# Designing an antibody Fv against a halobacterial output domain

A helical leucine, flanked by a proline and an aspartate, marked the site on the target, a halobacterial output domain-containing protein from Halorubellus. The binder was an antibody Fv. All structures and outcomes here came from computational prediction, and none was confirmed by experiment.

Target sequence: MNAPSFEPTFDADDGRYHLECSWDGRDQPGLVVIQAVADVLGRDPLDLEPLQATVDVDALTKLLTRHETPSLLVTFEYADATVTIDRSGSVTIDPD

Starting design: VH: QVQLVQSGGGVVQPGRSLKLSCLASGYLSPNSWINWVKQRPGRGLEWIGRINPDSGRTHYNQDFKDRFTISRDKSKNTLYLQMNSLRPEDTAVYYCARTERMSPGDWGQGTLVTVSS VL: DIQMTQSPSTLSASVGDRVTITCKASENVSFYLSWYQQKPGKAPKLLIYGDNYLYTGVPSRFSGSGSGTDFTLTISSLQPDDFATYYCGQTQGGVPTFGQGTKVEVK

This is the structural model for those sequences.
Amino acid sequence: MNAPSFEPTFDADDGRYHLECSWDGRDQPGLVVIQAVADVLGRDPLDLEPLQATVDVDALTKLLTRHETPSLLVTFEYADATVTIDRSGSVTIDPD
Amino acid sequence: QVQLVQSGGGVVQPGRSLKLSCLASGYLSPNSWINWVKQRPGRGLEWIGRINPDSGRTHYNQDFKDRFTISRDKSKNTLYLQMNSLRPEDTAVYYCARTERMSPGDWGQGTLVTVSS
Amino acid sequence: DIQMTQSPSTLSASVGDRVTITCKASENVSFYLSWYQQKPGKAPKLLIYGDNYLYTGVPSRFSGSGSGTDFTLTISSLQPDDFATYYCGQTQGGVPTFGQGTKVEVK
């Protein structure tokens, strides 16, 4: 099984980057956020600040994986970007 | 599929210099940094630094930055570790390793450096 | 730098045993934790990345668990090929550090 891609796609209509994921056992939300933001910013993911200094990642994971309805959006700033993530697996990254 | 083939080791006297090579063959994704890692005999692993093969940008463990320099020759797809003012405690196997999923994932076979009078 | 402490240092086991190795970090390294296997004369092999994801080609008897500062590598049924030294490592903050290793040897 090839590792999942963490390369968001630019949408010229909204000026943001988008990635679609699946919150099963393969895609961990915290790992997705770190790698996707690094890709958008053109930075080494190991040079970004630790995600757990910005958001409670255990709580984020529970919110995204414990319910079947796609009624939840979570938005936060991480590194030099704004991240929006939902239960359906949609991740949106808006660089500052 | 990246294969890392290392060379350049040997026996050298204290105070001398040595340059290790790491030939990268195959495709490197844009975020595939190459690490150098030291392992003393019977000891654990110690990270020296890493380089981006495309840009040449480097990051160092501060413990090594004063004597060790990482570089690359883009035309030869080769990474280098220049080791200066070698000491007996620099006796070790040196690995190059590609970062994948934020971890050193693909490792070269290692190069033994022995610093001895 | 983040200190990584493994236990035990040496572990004697038989084929078929369930083997558990622990790793404790001096601070929260969630998402940045990895596990490696190394045999004498060979380079380390990545087994687990991102705390619990299995690296390509690694047998499913290997699994990672834990979060925060406390992590565990489990081998569900030890095979002859699994006698080796195991390391945990972390890459948070861009300066990787590793545990001192756990040698799994024949009982």

Numbering is sequential along each chain. Binder residues are labelled heavy or light, and all others belong to the target. Each step edited the best design so far, called the parent.

## 1. Heavy W33H

Heavy Trp33, in CDR-H1, lay against Asp44. With histidine there, the design ranked about the same, and the edit was dropped. The smaller ring kept the contact and added a hydrogen bond to Asp44, perhaps offsetting its lost surface.

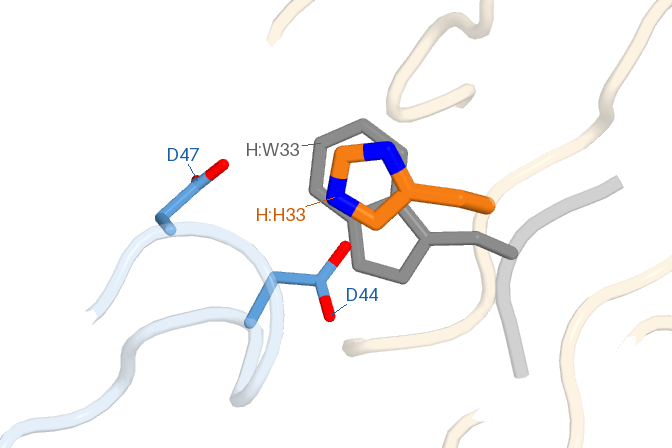
Heavy W33H near Asp44 and Asp47, with the old side chain gray, the new one orange and target residues blue. In every panel, a dashed line is a polar contact in that particular model; the text follows the consensus of the predictions, so the two can differ.

## 2. Heavy N31E

Heavy Asn31, also in CDR-H1, grazed Asp39 and Arg43. Computed binding held level with glutamate, so the parent stayed. The new side chain found no lasting partner, suggesting that its charge mattered little at this edge.

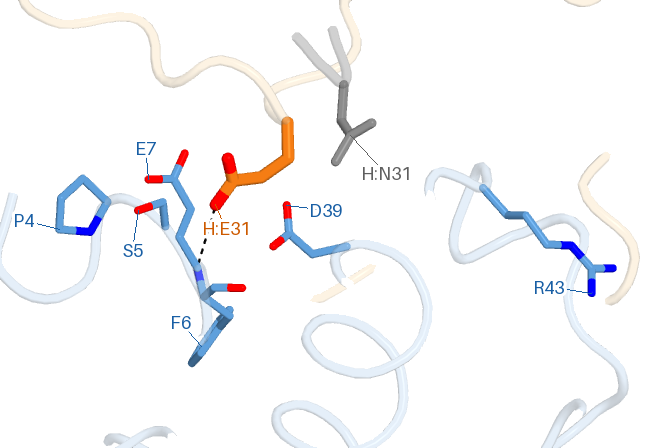
Heavy N31E near Phe6, Glu7, Asp39 and Arg43.

## 3. Light Q92V/G94L

In CDR-L3, light Gln92 rested on Pro50, and light Gly94 formed a backbone-to-backbone hydrogen bond with Leu46. The double edit was predicted to weaken binding and was discarded. The variant could not be placed reliably on the target. Losing glycine may have strained the loop, but neither edit was tested alone.

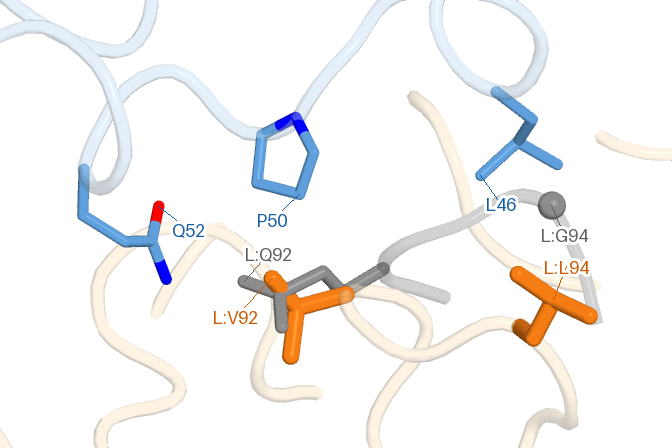
Light Q92V/G94L near Leu46, Pro50 and Gln52.

## 4. Light N28D

Light Asn28, in CDR-L1, hydrogen-bonded to Gln52. Aspartate left the ranking essentially unchanged and was not kept. It made no persistent contact, while light Phe31 picked up Ile34. The original bond was probably worth little.

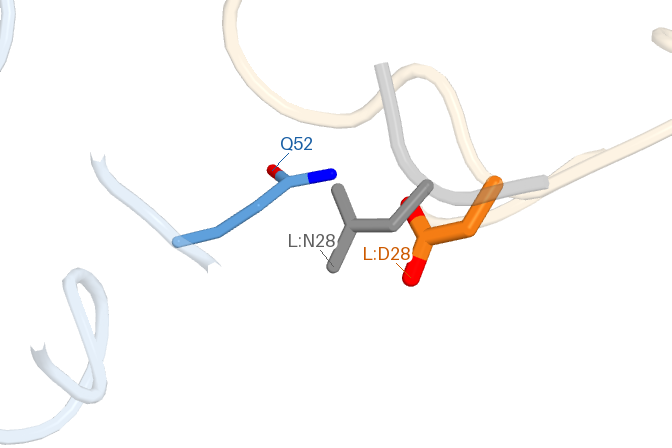
Light N28D near Gln52.

## 5. Heavy M102V

Heavy Met102 reached from CDR-H3 into a patch formed by Leu31, Ile34, Gln35, Pro45 and Leu46. The valine variant was a poorer predicted binder and was set aside. Its binding mode was uncertain, but valine was plausibly too short to fill this largely nonpolar surface.

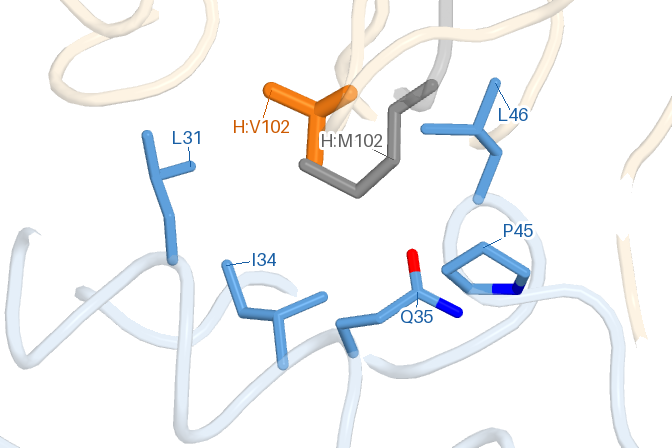
Heavy M102V near Leu31, Ile34, Gln35, Pro45 and Leu46.

## 6. Light S30Y

Light Ser30, in CDR-L1, only brushed Gln52. Tyrosine was predicted to stabilize the complex, and this design became the parent. The ring lay against Gln52, and light Phe31 gained Ile34, though light Gln92 let go of Pro50. The larger side chain probably covered surface that serine could not reach.

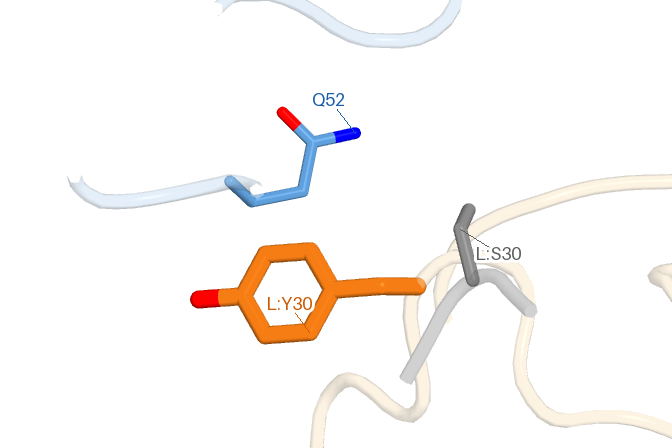
Light S30Y near Gln52.

## 7. Heavy R50E

Heavy Arg50, in CDR-H2, formed a salt bridge with Asp44 and leaned on Leu46. With glutamate, computed binding went down sharply, and the edit was rejected. No dependable arrangement of the complex emerged. The reversal likely replaced attraction with repulsion beside Asp44 and Asp47.

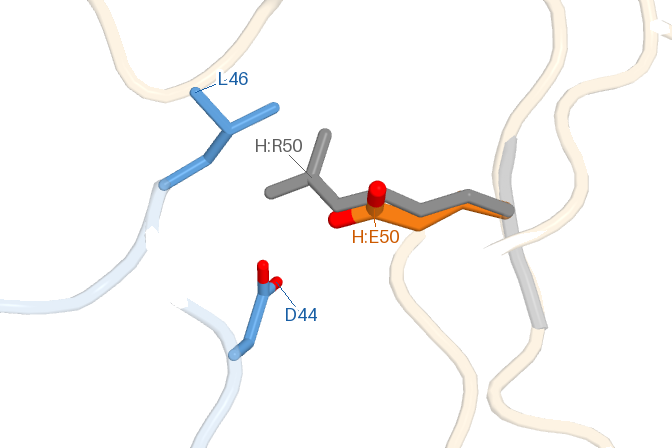
Heavy R50E near Asp44 and Leu46, with the variant laid onto the parent's pose.

## 8. Light G50H

Light Gly50, in CDR-L2, made glancing contact with Gln28 and Leu31. The histidine variant ranked far worse, so glycine stayed. The prediction settled on no clear pose, perhaps because this close approach left no room for a ring.

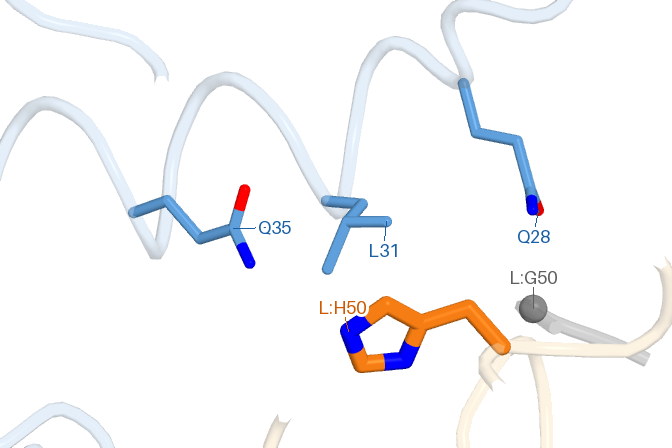
Light G50H near Gln28, Leu31 and Gln35.

## 9. Light F31P

Light Phe31, in CDR-L1, touched Gln28, Gly30, Leu31, Ile34, Leu51 and Val57. Proline made no appreciable difference to predicted binding and was not adopted. It lost Ile34 and Leu51 but held the rest. Light Tyr30 traded its packing on Gln52 for hydrogen bonds to Gln28 and Gln52, which may have compensated.

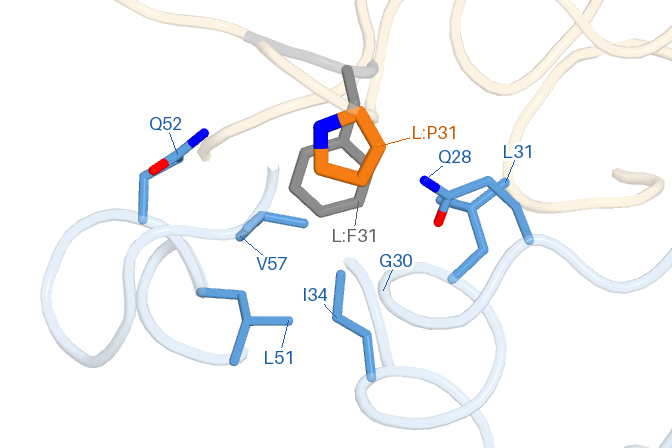
Light F31P near Gln28, Gly30, Leu31, Ile34, Leu51 and Val57.

## 10. Heavy R50L

This step returned to heavy Arg50, still paired with Asp44 and resting on Leu46. Leucine was predicted to destabilize the complex and was dropped. The Fv bound in a different pose, with the leucine against Ala53. Since even a neutral replacement fell short, arginine's charge and hydrogen bonding probably helped position the binder.

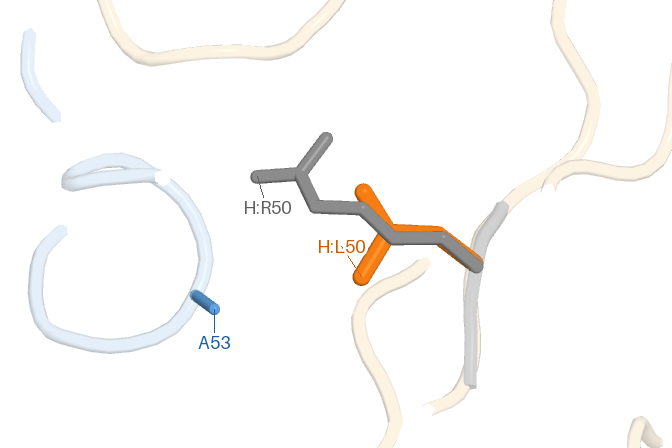
Heavy R50L near Ala53, with the old binder laid onto the new pose.

## 11. Light D51I

Light Asp51, in CDR-L2, had no regular contact with the target. Computed binding went up with isoleucine, which was carried forward. It nestled against Gln28, while light Asn28 bonded to Asp58, light Tyr30 reached Val57 and heavy Trp33 bonded to Asp44. Heavy Met102 lost Leu31. A compact nonpolar group likely suited this spot better than a negative charge facing an acidic target.

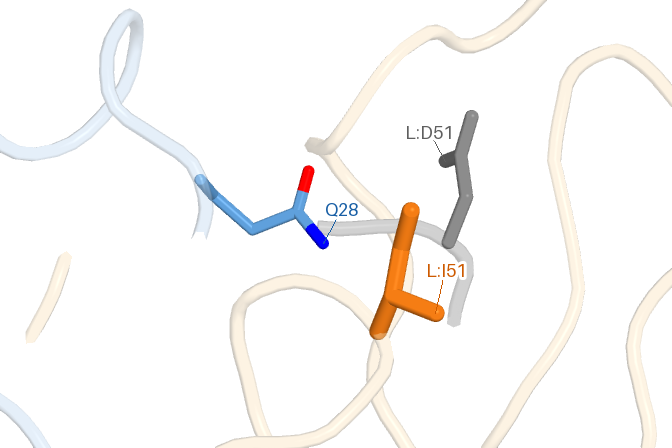
Light D51I near Gln28.

## 12. Light I51Y

Tyrosine next replaced light Ile51, which sat against Gln28. The design ranked worse, and isoleucine remained. The tyrosine merely skimmed Asp58 and the pose shifted. Heavy Arg50 regained Asp44, but the salt bridge from heavy Arg57 to Asp47 and the bond from light Asn28 to Asp58 disappeared. The ring was probably too bulky.

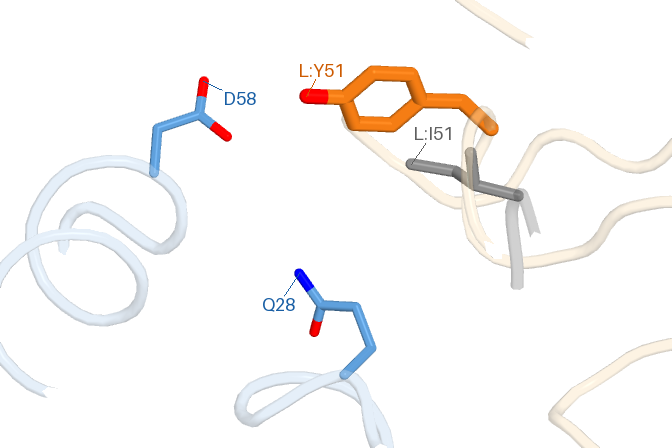
Light I51Y near Gln28 and Asp58.

## 13. Heavy W33Y/light F31M

Heavy Trp33 touched and hydrogen-bonded to Asp44, while light Phe31 covered Gln28, Gly30, Leu31, Ile34 and Val57. Together the edits gave a poorer predicted binder, and neither was kept. The tyrosine bonded to the Asp44 backbone and touched Pro45, and the methionine exchanged Gln28 for Leu51. The pose moved, loosening CDR-L1 from Gln52 and Asp58. That may explain the loss, which could not be assigned to either edit.

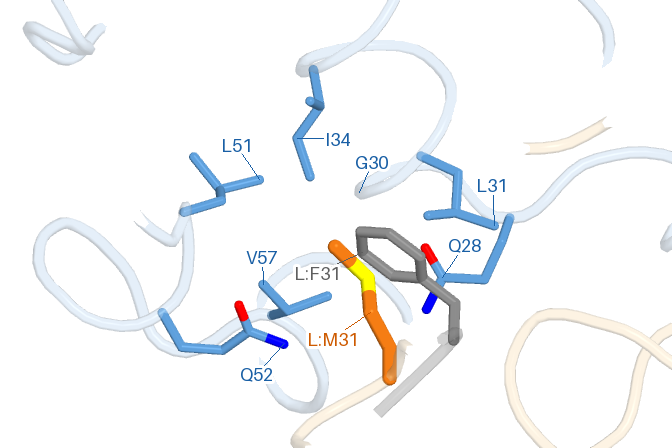
Light F31M near Gln28, Gly30, Leu31, Ile34, Leu51 and Val57.

## 14. Heavy N52S/M102I

Heavy Asn52, in CDR-H2, had no stable target contact, while heavy Met102 lay on Ile34, Pro45 and Leu46. The pair was predicted to strengthen binding and entered the parent. The serine stayed clear of the target, and the isoleucine touched Leu31, Ile34 and Leu46. Heavy Arg50 bonded to the Leu46 backbone and heavy His59 to Asp47, though light Tyr32 released Gln52. Isoleucine, larger than valine, may have filled the patch well, but its contribution was not isolated.

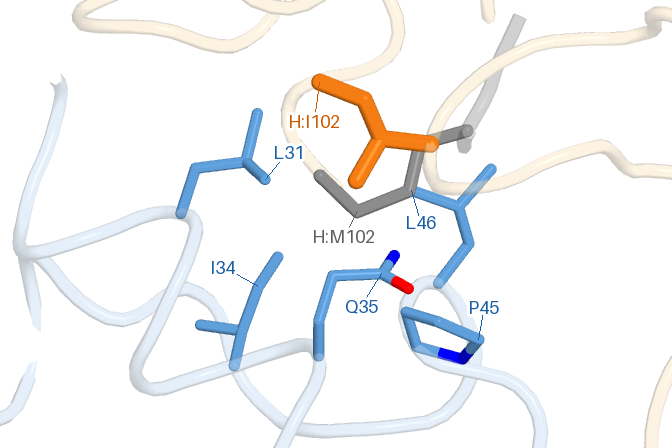
Heavy M102I near Leu31, Ile34, Gln35, Pro45 and Leu46.

## 15. Heavy P104L

Heavy Pro104, in CDR-H3, made no sustained contact with the target. The leucine variant ranked better and became the parent. Leucine did not engage the target either, so the contacts left the gain unexplained.

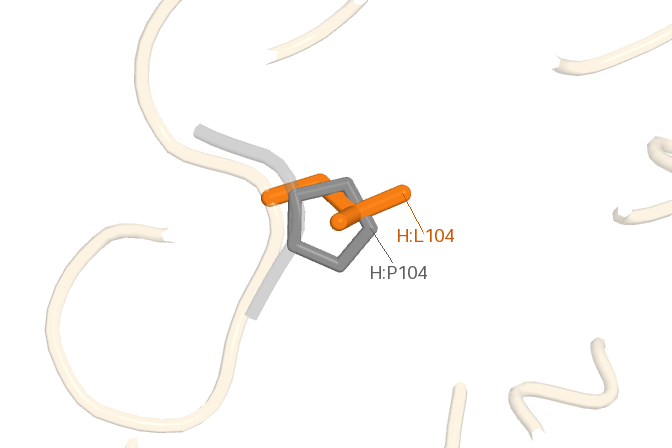
Heavy P104L, with no target residue close enough to draw.

## 16. Light Y53F

Light Tyr53, in CDR-L2, lay against Met1 through Pro4, Asp27, Gln28 and Leu31, hydrogen-bonding to Asp27 and the Gln28 backbone. Phenylalanine was predicted to weaken binding greatly and was rejected. It retained only Gln28, and the pose shifted, breaking the bonds from heavy Asn31 and heavy Trp33 to Asp44. The hydroxyl probably anchored the ring and, through it, the Fv's orientation.

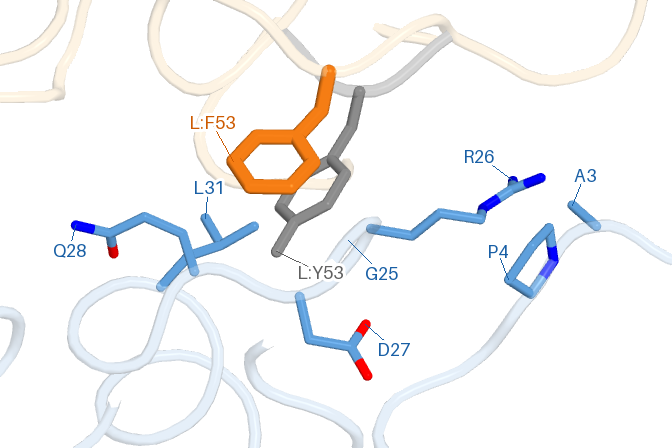
Light Y53F near Ala3, Pro4, Arg26, Asp27, Gln28 and Leu31.

## The final design

The best design came from step 15 and carried light S30Y/D51I and heavy N52S/M102I/P104L. It was a far better predicted binder than the start, with a confidently modelled interface.

Final design: VH: QVQLVQSGGGVVQPGRSLKLSCLASGYLSPNSWINWVKQRPGRGLEWIGRISPDSGRTHYNQDFKDRFTISRDKSKNTLYLQMNSLRPEDTAVYYCARTERISLGDWGQGTLVTVSS VL: DIQMTQSPSTLSASVGDRVTITCKASENVYFYLSWYQQKPGKAPKLLIYGINYLYTGVPSRFSGSGSGTDFTLTISSLQPDDFATYYCGQTQGGVPTFGQGTKVEVK

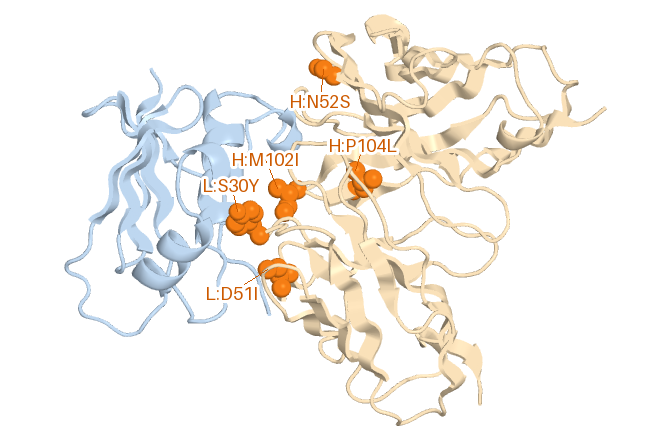
The final complex, with the target pale blue, the binder pale orange and side chains that differ from the start as orange spheres.

## What the target wants

The predictions favored a sizeable aliphatic side chain at heavy 102 against Leu31 and Leu46, either methionine or isoleucine, the latter tested only alongside heavy N52S. Beside the acidic Asp44 and Asp47, they favored arginine at heavy 50. In the final model it bonded to the Leu46 backbone, while heavy Arg57 paired with Asp47 and heavy Asn31, Trp33 and Thr99 held Asp44.

On the light chain, they favored tyrosine at 53 for Asp27 and Gln28, glycine at 50, compact nonpolar isoleucine at 51, and tyrosine at 30 over Gln52 and Val57. Light Phe31 covered much of the nonpolar surface, although proline was tolerated. Leucine at heavy 104 helped without touching the target.

The predictions argued most strongly against a negative charge at heavy 50, a ring at light 50 and loss of the hydroxyl at light 53. They also disfavored leucine at heavy 50, valine at heavy 102, tyrosine at light 51, and the pairs light Q92V/G94L and heavy W33Y/light F31M.